User: How can an antibody grip a largely helical surface where nonpolar side chains sit among hydroxyls, amides and positive charges? The target is an HTH araC/xylS-type domain-containing protein from Bacillales, and the binder is an antibody Fv.

Target: MHYSGAKSLLNYIKNHHHEPLSLTEVAKQFHFSPSYLSSYFSTHNKEGFNEYLNRIRIEEASKLLIQGAASISQISAMVGYSDHSYFCKVFKKVQGMSPSQFKRKHTTVKRWKR

Starting design: VH: QVQLKQSDAELVKPGASVKISCKASGYDFTKVFLHWVKQKPEQGLDWIGYIYPKNGSTKYNEKFKDKVTLTADKSSSTASMHLNSLTSEDSAVYFCKRTLNGIYYWGQGTTLTVSS VL: DILMTQSHKFMSTSVGDRVSITCKASQDVDIELAWYQQKPGRSPKVLIYSADRRDTGVPDRFTGSGSGTDFTLTISNVQSEDLTDYFCQQDYYDPETFGVGTKLELK

Predicted structure:
């Protein structure tokens, strides 16, 4: 089934987002060529592999920021980024504000989401 | 309640190695980064590094990467810091610390004295 | 590494006074700044996190302010138990770095 294959790939990425992941390593895991997987993502998922991975990582980082469990640098490492400055740029691109601004805004409205 | 209980003070000779432990309780040890900090009275506080107990990932301050090895034992909820090739410059109080839900917790500290 | 500068190693004050301790970061650390109190022989105790958020149980007389590079810990109505050491810390960048501390002394 077309959905079970795509779901397996997306679930793999979600479950391993905190690890060093590359298009090449995922392609190897699912026995695809990197170019086939790249084309598959752009055609069926409407965003590139790196864009999807970044979005998943930033969604998880956002949850961790709201929980208040770790520092910004720890959260970036927890969700798979090795470069803090790159994490902050991607976070701002995805969420529209810095990780610190996001944490402040959402911890002040934390009760609102109950 | 969250607690970080560190091992007792150590008196050791130069050139020896030592292991300082930090036993965590009251939270899921595997889900929170654990940090180590060195304190000398005149030099203040230095961050040594962290360990993420879930997968053993570490990061070291460049100042300490050849001095220190960090480990974690999930089954005992215990993090350890191994210091090698001790000199008098390693005499300090060493703390483990972590954050949980915006609250910062420090262990009680372990005094290391390196003396001939 | 981010240098955290506390301009005064020592500050003299009287009980009941208002005192402000400053901390300057060598680069923008956003609001990822904490203030600690440390009494002799004890582990550091967090007073303020995220630049201006008071930890649970910390008296209202302790307030934090600032963002970016310039931060202030203000102690209003200083009490005798407040006459001890205060440090700032940033954890926006690795390595975490600390100010050398300011000792608050009786005038």
């Amino acid at each position: 089934m077309h959905y079970s294959g795509a779901k397996s790939l997306l679930n793999y990425i979600k479950n391993h987002h905190h690890e060093p992941l590359s298009l090449t390593e995922v392609a190897k895991q699912f026995h695809f060529s990197p170019s086939y997987l790249s084309s598959y993502f752009s055609t069926h998922n409407k965003e590139g592999f790196n864009e999807y991975l970044n979005r998943i990582r930033i969604e998880e980082a956002s949850k961790l920021l709201i929980q208040g469990a770790a520092s910004i640098s720890q959260i970036s490492a927890m969700v798979g980024y090795s470069d803090h400055s790159y994490f902050c740029k991607v976070f701002k691109k995805v969420q529209g504000m810095s990780p610190s601004q996001f944490k402040r805004k959402h911890t002040t409205v934390k009760r609102w989401k109950r | 309640q969250v607690q970080l209980k560190q091992s007792d003070a150590e008196l050791v000779k130069p050139g020896a190695s030592v292991k300082i432990s930090c036993k965590a309780s009251g939270y899921d040890f595997t889900k929170v980064f654990l940090h180590w900090v060195k304190q000398k009275p005149e030099q203040g506080l230095d961050w040594i590094g962290y360990i993420y107990p879930k997968n053993g990932s570490t990061k070291y301050n460049e100042k300490f990467k050849d001095k220190v090895t960090l480990t974690a034992d999930k089954s005992s909820s215990t993090a350890s810091m191994h210091l090698n090739s001790l000199t008098s410059e390693d005499s300090a109080v060493y703390f483990c610390k972590r954050t949980l839900n915006g609250i910062y917790y420090w262990g009680q500290g372990t005094t290391l004295t390196v003396s001939s | 590494d981010i240098l955290m500068t506390q301009s005064h190693k020592f500050m003299s004050t009287s009980v009941g006074d208002r005192v402000s301790i400053t901390c300057k970061a060598s680069q923008d650390v956003d609001i990822e700044l904490a203030w600690y109190q440390q009494k002799p022989g004890r582990s550091p105790k967090v007073l303020i996190y995220s630049a201006d958020r008071r930890d649970t149980g910390v008296p209202d007389r302790f307030t934090g302010s600032g963002s970016g590079t310039d931060f202030t810990l203000t102690i209003s109505n200083v009490q005798s138990e407040d006459l001890t050491d205060y440090f700032c810390q940033q954890d926006y960048y690795d390595p975490e770095t600390f100010g050398v501390g300011t000792k608050l002394e009786l005038k």

Model: It has to cover the nonpolar groups while offering partners to polar groups that lose contact with water. All structures and binding effects here are computed predictions rather than experimental measurements. Binder residues are labelled VH or VL and numbered sequentially along each chain, not by an antibody scheme.

User: The first round changes VL aspartate 52 to tryptophan. What happens?

Model: Predicted affinity falls sharply, so the starting design remains the parent sequence, the best so far. VL Asp52 forms a salt bridge with target Arg104, whereas the tryptophan variant has no reliable bound structure. Losing the charge, adding bulk, or both could be responsible.

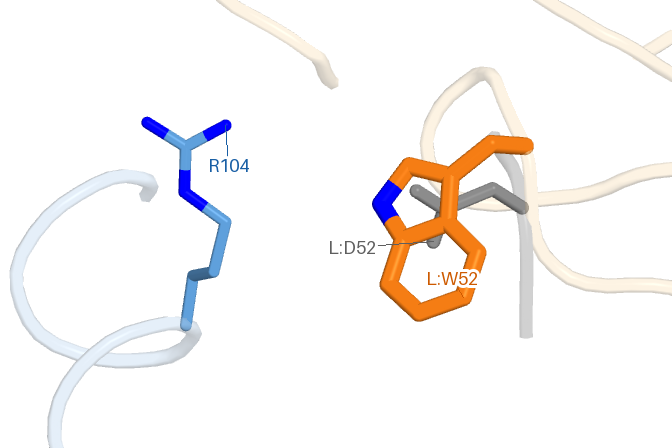
VL aspartate 52 to tryptophan beside target Arg104, with the old side chain gray, the new one orange and the target blue. The close-ups each come from a single predicted structure, whose polar contacts are dashed; the text goes by what most predictions agree on, which may be fewer bonds.

User: What about VH tyrosine 52 to glycine together with VL aspartate 30 to glutamate?

Model: The pair ranks higher, and both edits enter the parent sequence. VH Gly52 gives up the tyrosine's contact with target Met78. VL Glu30, like the aspartate, hydrogen-bonds to target Ser98 and rests against Ser100. Elsewhere, VH Thr99 now meets target Ala70, and VL Arg53 meets target Thr108. The binder may settle a little differently, but neither edit can be credited alone.

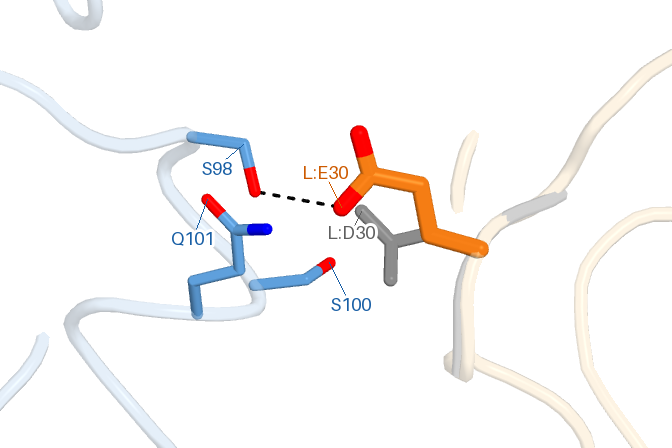
VL aspartate 30 to glutamate, with target Ser98, Ser100 and Gln101.

User: And VH tyrosine 50 to asparagine with VL tyrosine 92 to glutamine?

Model: This design ranks far lower and is dropped. In the parent sequence, VH Tyr50 lies against target Gln74, while VL Tyr92 covers target Ile72 and Cys88 and makes a backbone hydrogen bond to His84. The variant cannot be placed on the target with confidence. Smaller amides may fail to replace the rings' packing, though the two effects cannot be separated.

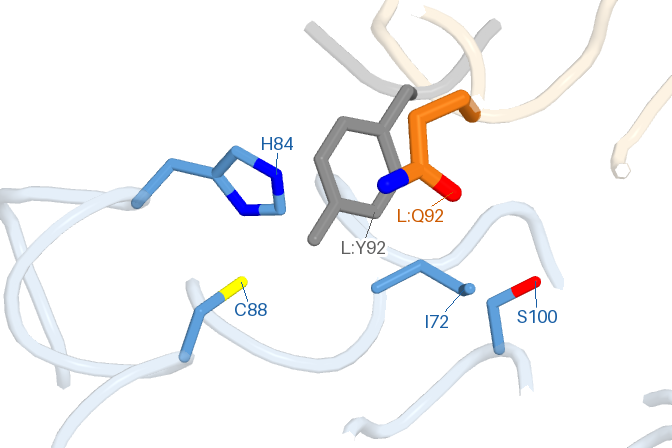
VL tyrosine 92 to glutamine, with target Ile72, His84, Cys88 and Ser100.

User: How does VH glycine 102 to aspartate fare?

Model: Predicted affinity falls, so glycine stays. In CDR-H3, VH Gly102 has no consistent target contact, and the aspartate adds a backbone hydrogen bond to target Arg111. Meanwhile, VH Leu100 gains contact with target Ala69, and VH Thr99 loses target Ala70. The loop may shift at a cost that the new bond does not repay.

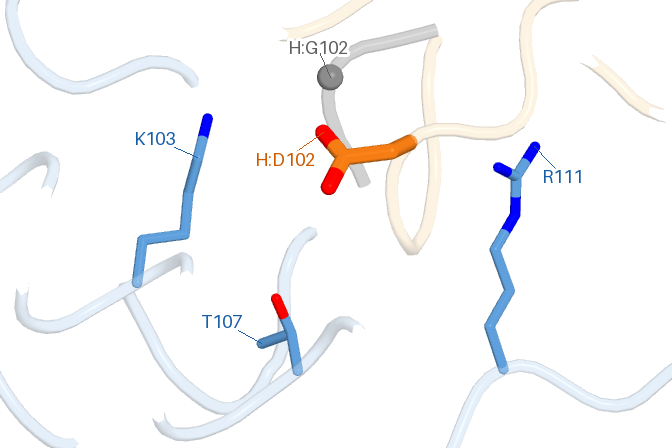
VH glycine 102 to aspartate, with target Lys103, Thr107 and Arg111.

User: What does VL isoleucine 31 to phenylalanine do?

Model: Predicted affinity rises, and the edit is carried forward. In CDR-L1, VL Ile31 touches target Ser100 and Arg104. Phenylalanine keeps the Arg104 contact and makes a backbone hydrogen bond to Ser100. An aromatic face can sit favorably against arginine's flat, charged group, which may explain the gain. VL Arg53 also trades its contact with target Thr108 for a hydrogen bond to Thr107, while VH Phe33 and Thr99 lose their packing against target Ala70.

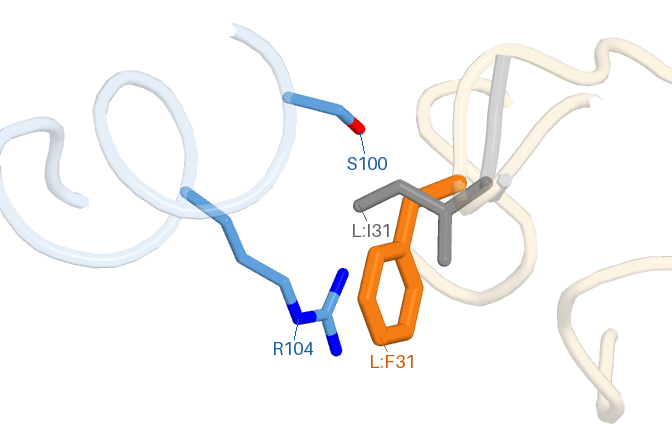
VL isoleucine 31 to phenylalanine, with target Ser100 and Arg104.

User: The next round changes VL tyrosine 92 to asparagine. How does it rank?

Model: It ranks lower, so the parent sequence keeps tyrosine. This CDR-L3 position retains its backbone hydrogen bond to target His84 but no longer contacts Ile72. A short, polar amide is probably a poorer cover for that nonpolar side chain in this design.

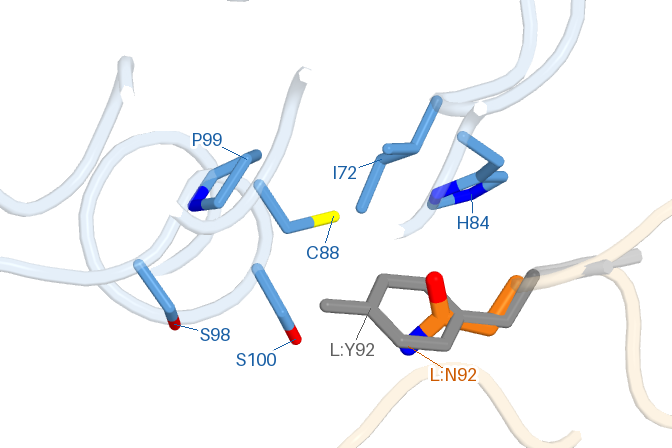
VL tyrosine 92 to asparagine, with target residues including Ile72, His84 and Cys88.

User: And VH threonine 99 to methionine?

Model: The design ranks higher and becomes the parent sequence. VH Thr99 only grazes target Gly68, Ala69 and Ala70, whereas methionine lies along them and reaches Ser71. These small loop residues plausibly leave room for a long, flexible, nonpolar side chain to fit closely. VL Tyr92 also regains contact with target Cys88.

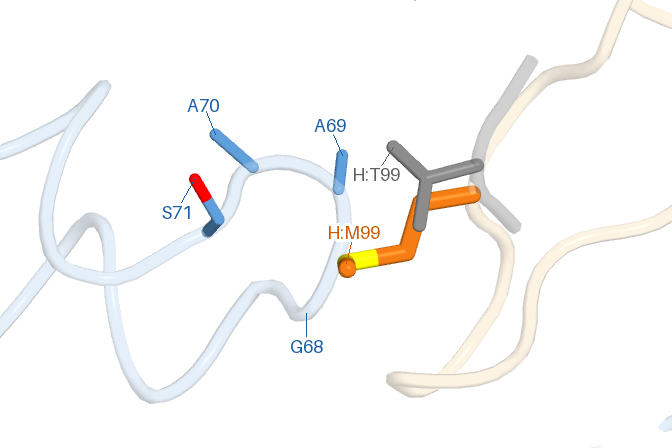
VH threonine 99 to methionine, with target Gly68, Ala69, Ala70 and Ser71.

User: What comes of VL arginine 53 to tyrosine?

Model: Predicted affinity is about unchanged, and arginine stays. Both residues lean on target Arg104 and hydrogen-bond to its backbone. Tyrosine removes the close approach of like charges, but replaces the hydrogen bond to target Thr107 with simple packing. Those effects may cancel.

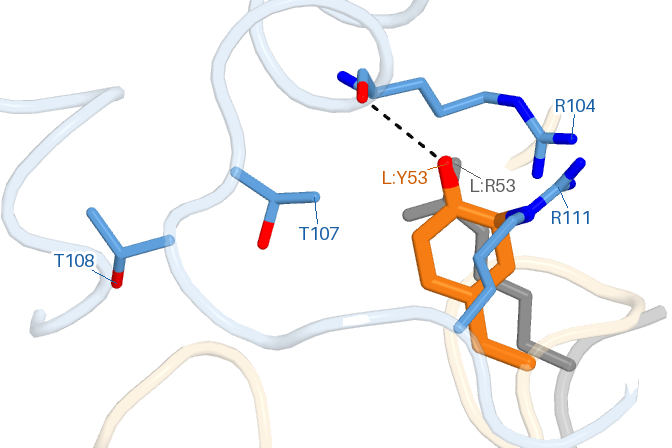
VL arginine 53 to tyrosine, with target Arg104, Thr107, Thr108 and Arg111.

User: What does VH glycine 102 to aspartate do in the current parent sequence?

Model: It ranks about level and is not kept. VH Gly102 now shares a backbone-to-backbone hydrogen bond with target Gly68. Aspartate preserves it and adds packing and a salt bridge with target Lys103. However, VL Ser50 loses a hydrogen bond to target Arg104, and VL Tyr92 loses target Cys88, perhaps offsetting the gain. The same edit can thus fare differently as its surroundings change.

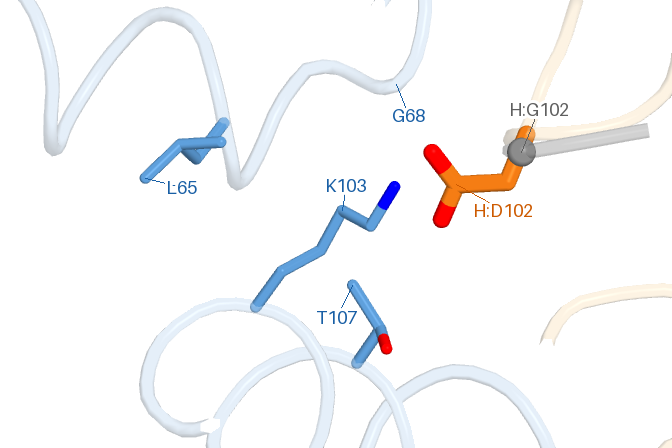
VH glycine 102 to aspartate, with target Leu65, Gly68, Lys103 and Thr107.

User: How about VL arginine 53 to glutamate plus VL aspartate 91 to asparagine?

Model: Predicted affinity falls, and neither edit is retained. VL Glu53 merely brushes target Thr108, giving up arginine's contacts with Arg104 and Thr107. VL Ser50 also loses a hydrogen bond to target Arg104, while VL Asn91 touches target Ser71 as the aspartate does. The lost contacts seem to outweigh any benefit of reversing the charge, although the edit at VL 91 may contribute.

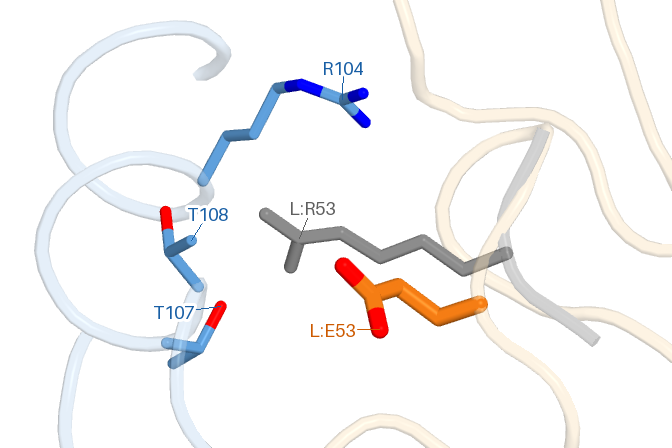
VL arginine 53 to glutamate, with target Arg104, Thr107 and Thr108.

User: What about returning VL glutamate 30 to aspartate?

Model: The ranking hardly moves, so glutamate remains. Either acid hydrogen-bonds to target Ser98 and sits against Ser100, suggesting that both lengths suit this spot.

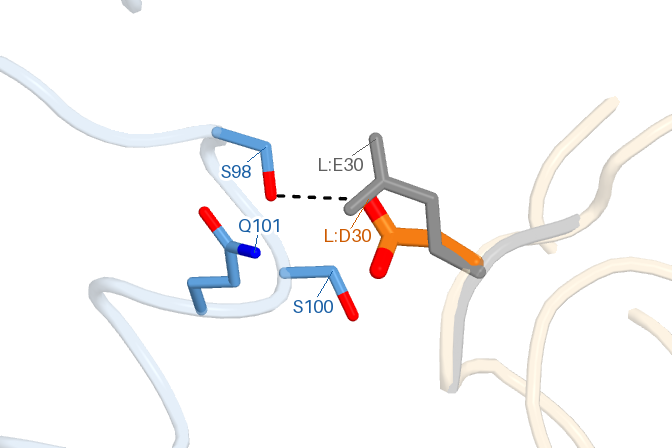
VL glutamate 30 to aspartate, with target Ser98, Ser100 and Gln101.

User: And VL glutamate 30 to aspartate combined with VL tyrosine 92 to asparagine?

Model: Predicted affinity holds roughly steady, and the parent sequence stands. VL Asp30 keeps the serine contacts. VL Asn92 retains the backbone hydrogen bond to target His84 but loses the ring's packing against Ile72, His84 and Cys88. VL Arg53 gains a hydrogen bond to the backbone of target Thr107. That might compensate, but the contacts do not settle why asparagine is tolerated here and costly in the earlier round.

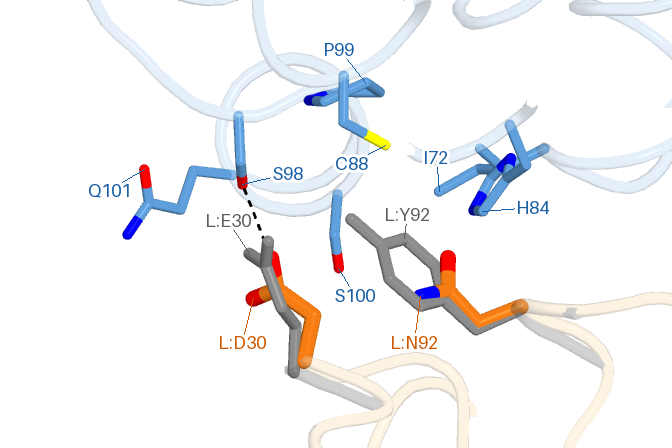
VL tyrosine 92 to asparagine and VL glutamate 30 to aspartate, with target residues including Ile72, His84, Cys88 and Ser98.

User: What happens on returning VH glycine 52 to tyrosine?

Model: It ranks about the same, and glycine stays. Neither residue holds a lasting target contact now, although VH Phe33 picks up target Ala70. Each edit from the second round can therefore be undone singly with little effect in this parent sequence, leaving their joint gain unexplained.

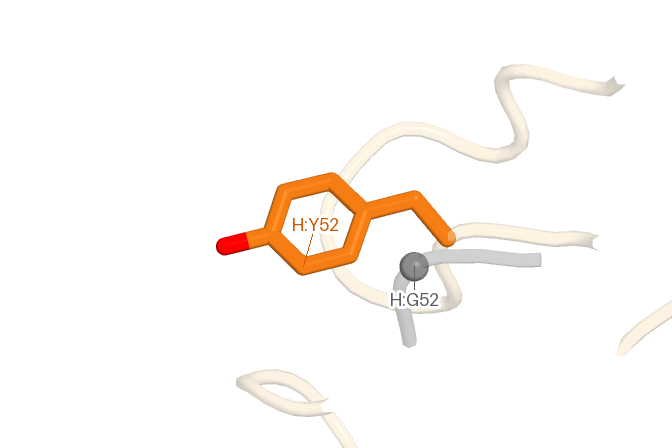
VH glycine 52 to tyrosine, with no target residue near enough to be drawn.

User: How does VH leucine 100 to valine compare?

Model: There is little change in predicted affinity, so leucine is retained. Both residues only skim target Gly68, so shortening the side chain probably sacrifices little.

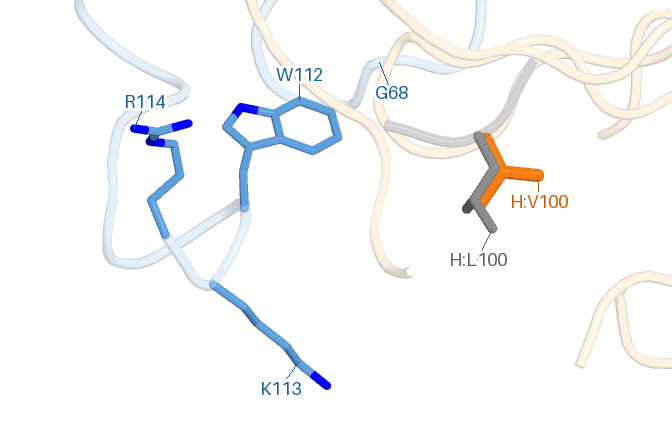
VH leucine 100 to valine, with target Gly68, Trp112, Lys113 and Arg114.

User: And VH leucine 100 to glutamate with VH asparagine 101 to aspartate?

Model: The pair ranks about level with the parent sequence and is not adopted. VH Glu100 still scarcely reaches target Gly68, and VH Asp101 keeps the main-chain hydrogen bond to it, which needs no particular side chain. Neither acid forms a salt bridge, which may be why the added charge brings no gain.

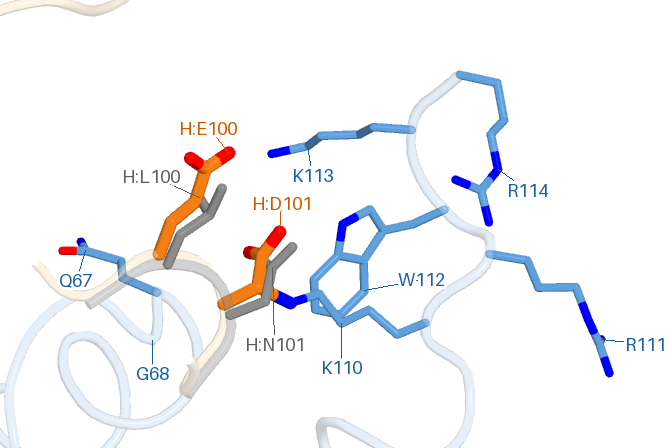
VH asparagine 101 to aspartate and VH leucine 100 to glutamate, with target residues including Gly68, Lys110, Arg111 and Lys113.

User: Which design is best overall, and what does this target want from a binder?

Model: The best carries VH tyrosine 52 to glycine, VH threonine 99 to methionine, VL aspartate 30 to glutamate and VL isoleucine 31 to phenylalanine. It ranks far higher than the start, and its interface is predicted with confidence.

Final design: VH: QVQLKQSDAELVKPGASVKISCKASGYDFTKVFLHWVKQKPEQGLDWIGYIGPKNGSTKYNEKFKDKVTLTADKSSSTASMHLNSLTSEDSAVYFCKRMLNGIYYWGQGTTLTVSS VL: DILMTQSHKFMSTSVGDRVSITCKASQDVEFELAWYQQKPGRSPKVLIYSADRRDTGVPDRFTGSGSGTDFTLTISNVQSEDLTDYFCQQDYYDPETFGVGTKLELK

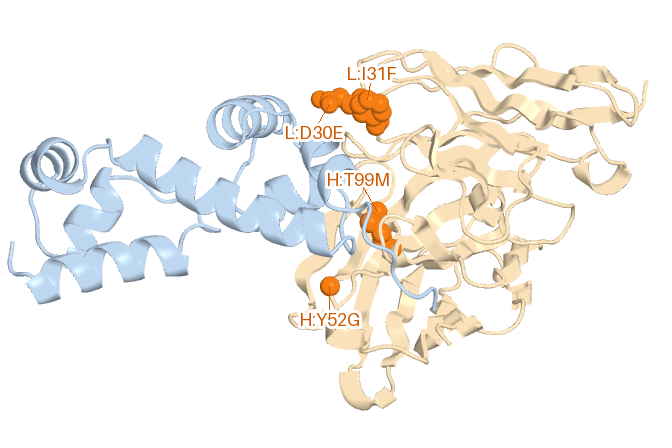
The whole final complex, with the target pale blue, the binder pale orange and side chains that differ from the start as orange spheres.

The predictions most clearly favor a long, nonpolar methionine at VH 99, along target Gly68 to Ser71, and an aromatic ring at VL 31, against target Arg104. They also favor keeping the acid at VL 52 paired with that arginine. Tyrosines at VH 50 and VL 92 are the safer choices, although the former is only changed in a pair and the latter's value depends on context.

Either acid serves at VL 30, and arginine or tyrosine at VL 53. The backbone of VH 101 and 102 holds target Gly68, while VH 52 and 100 tolerate the alternatives tried. The modelled interface also pairs VL Glu32 with target Lys103, VH His35 with target Gln74 and VL Asp94 with target Ser73, though no round tests these.

The predictions argue against tryptophan at VL 52, against replacing VH Tyr50 and VL Tyr92 together with amides, and against adding acids at VL 53 or in CDR-H3 merely because the target carries positive charges nearby. They favor closer packing that preserves the existing polar partnerships.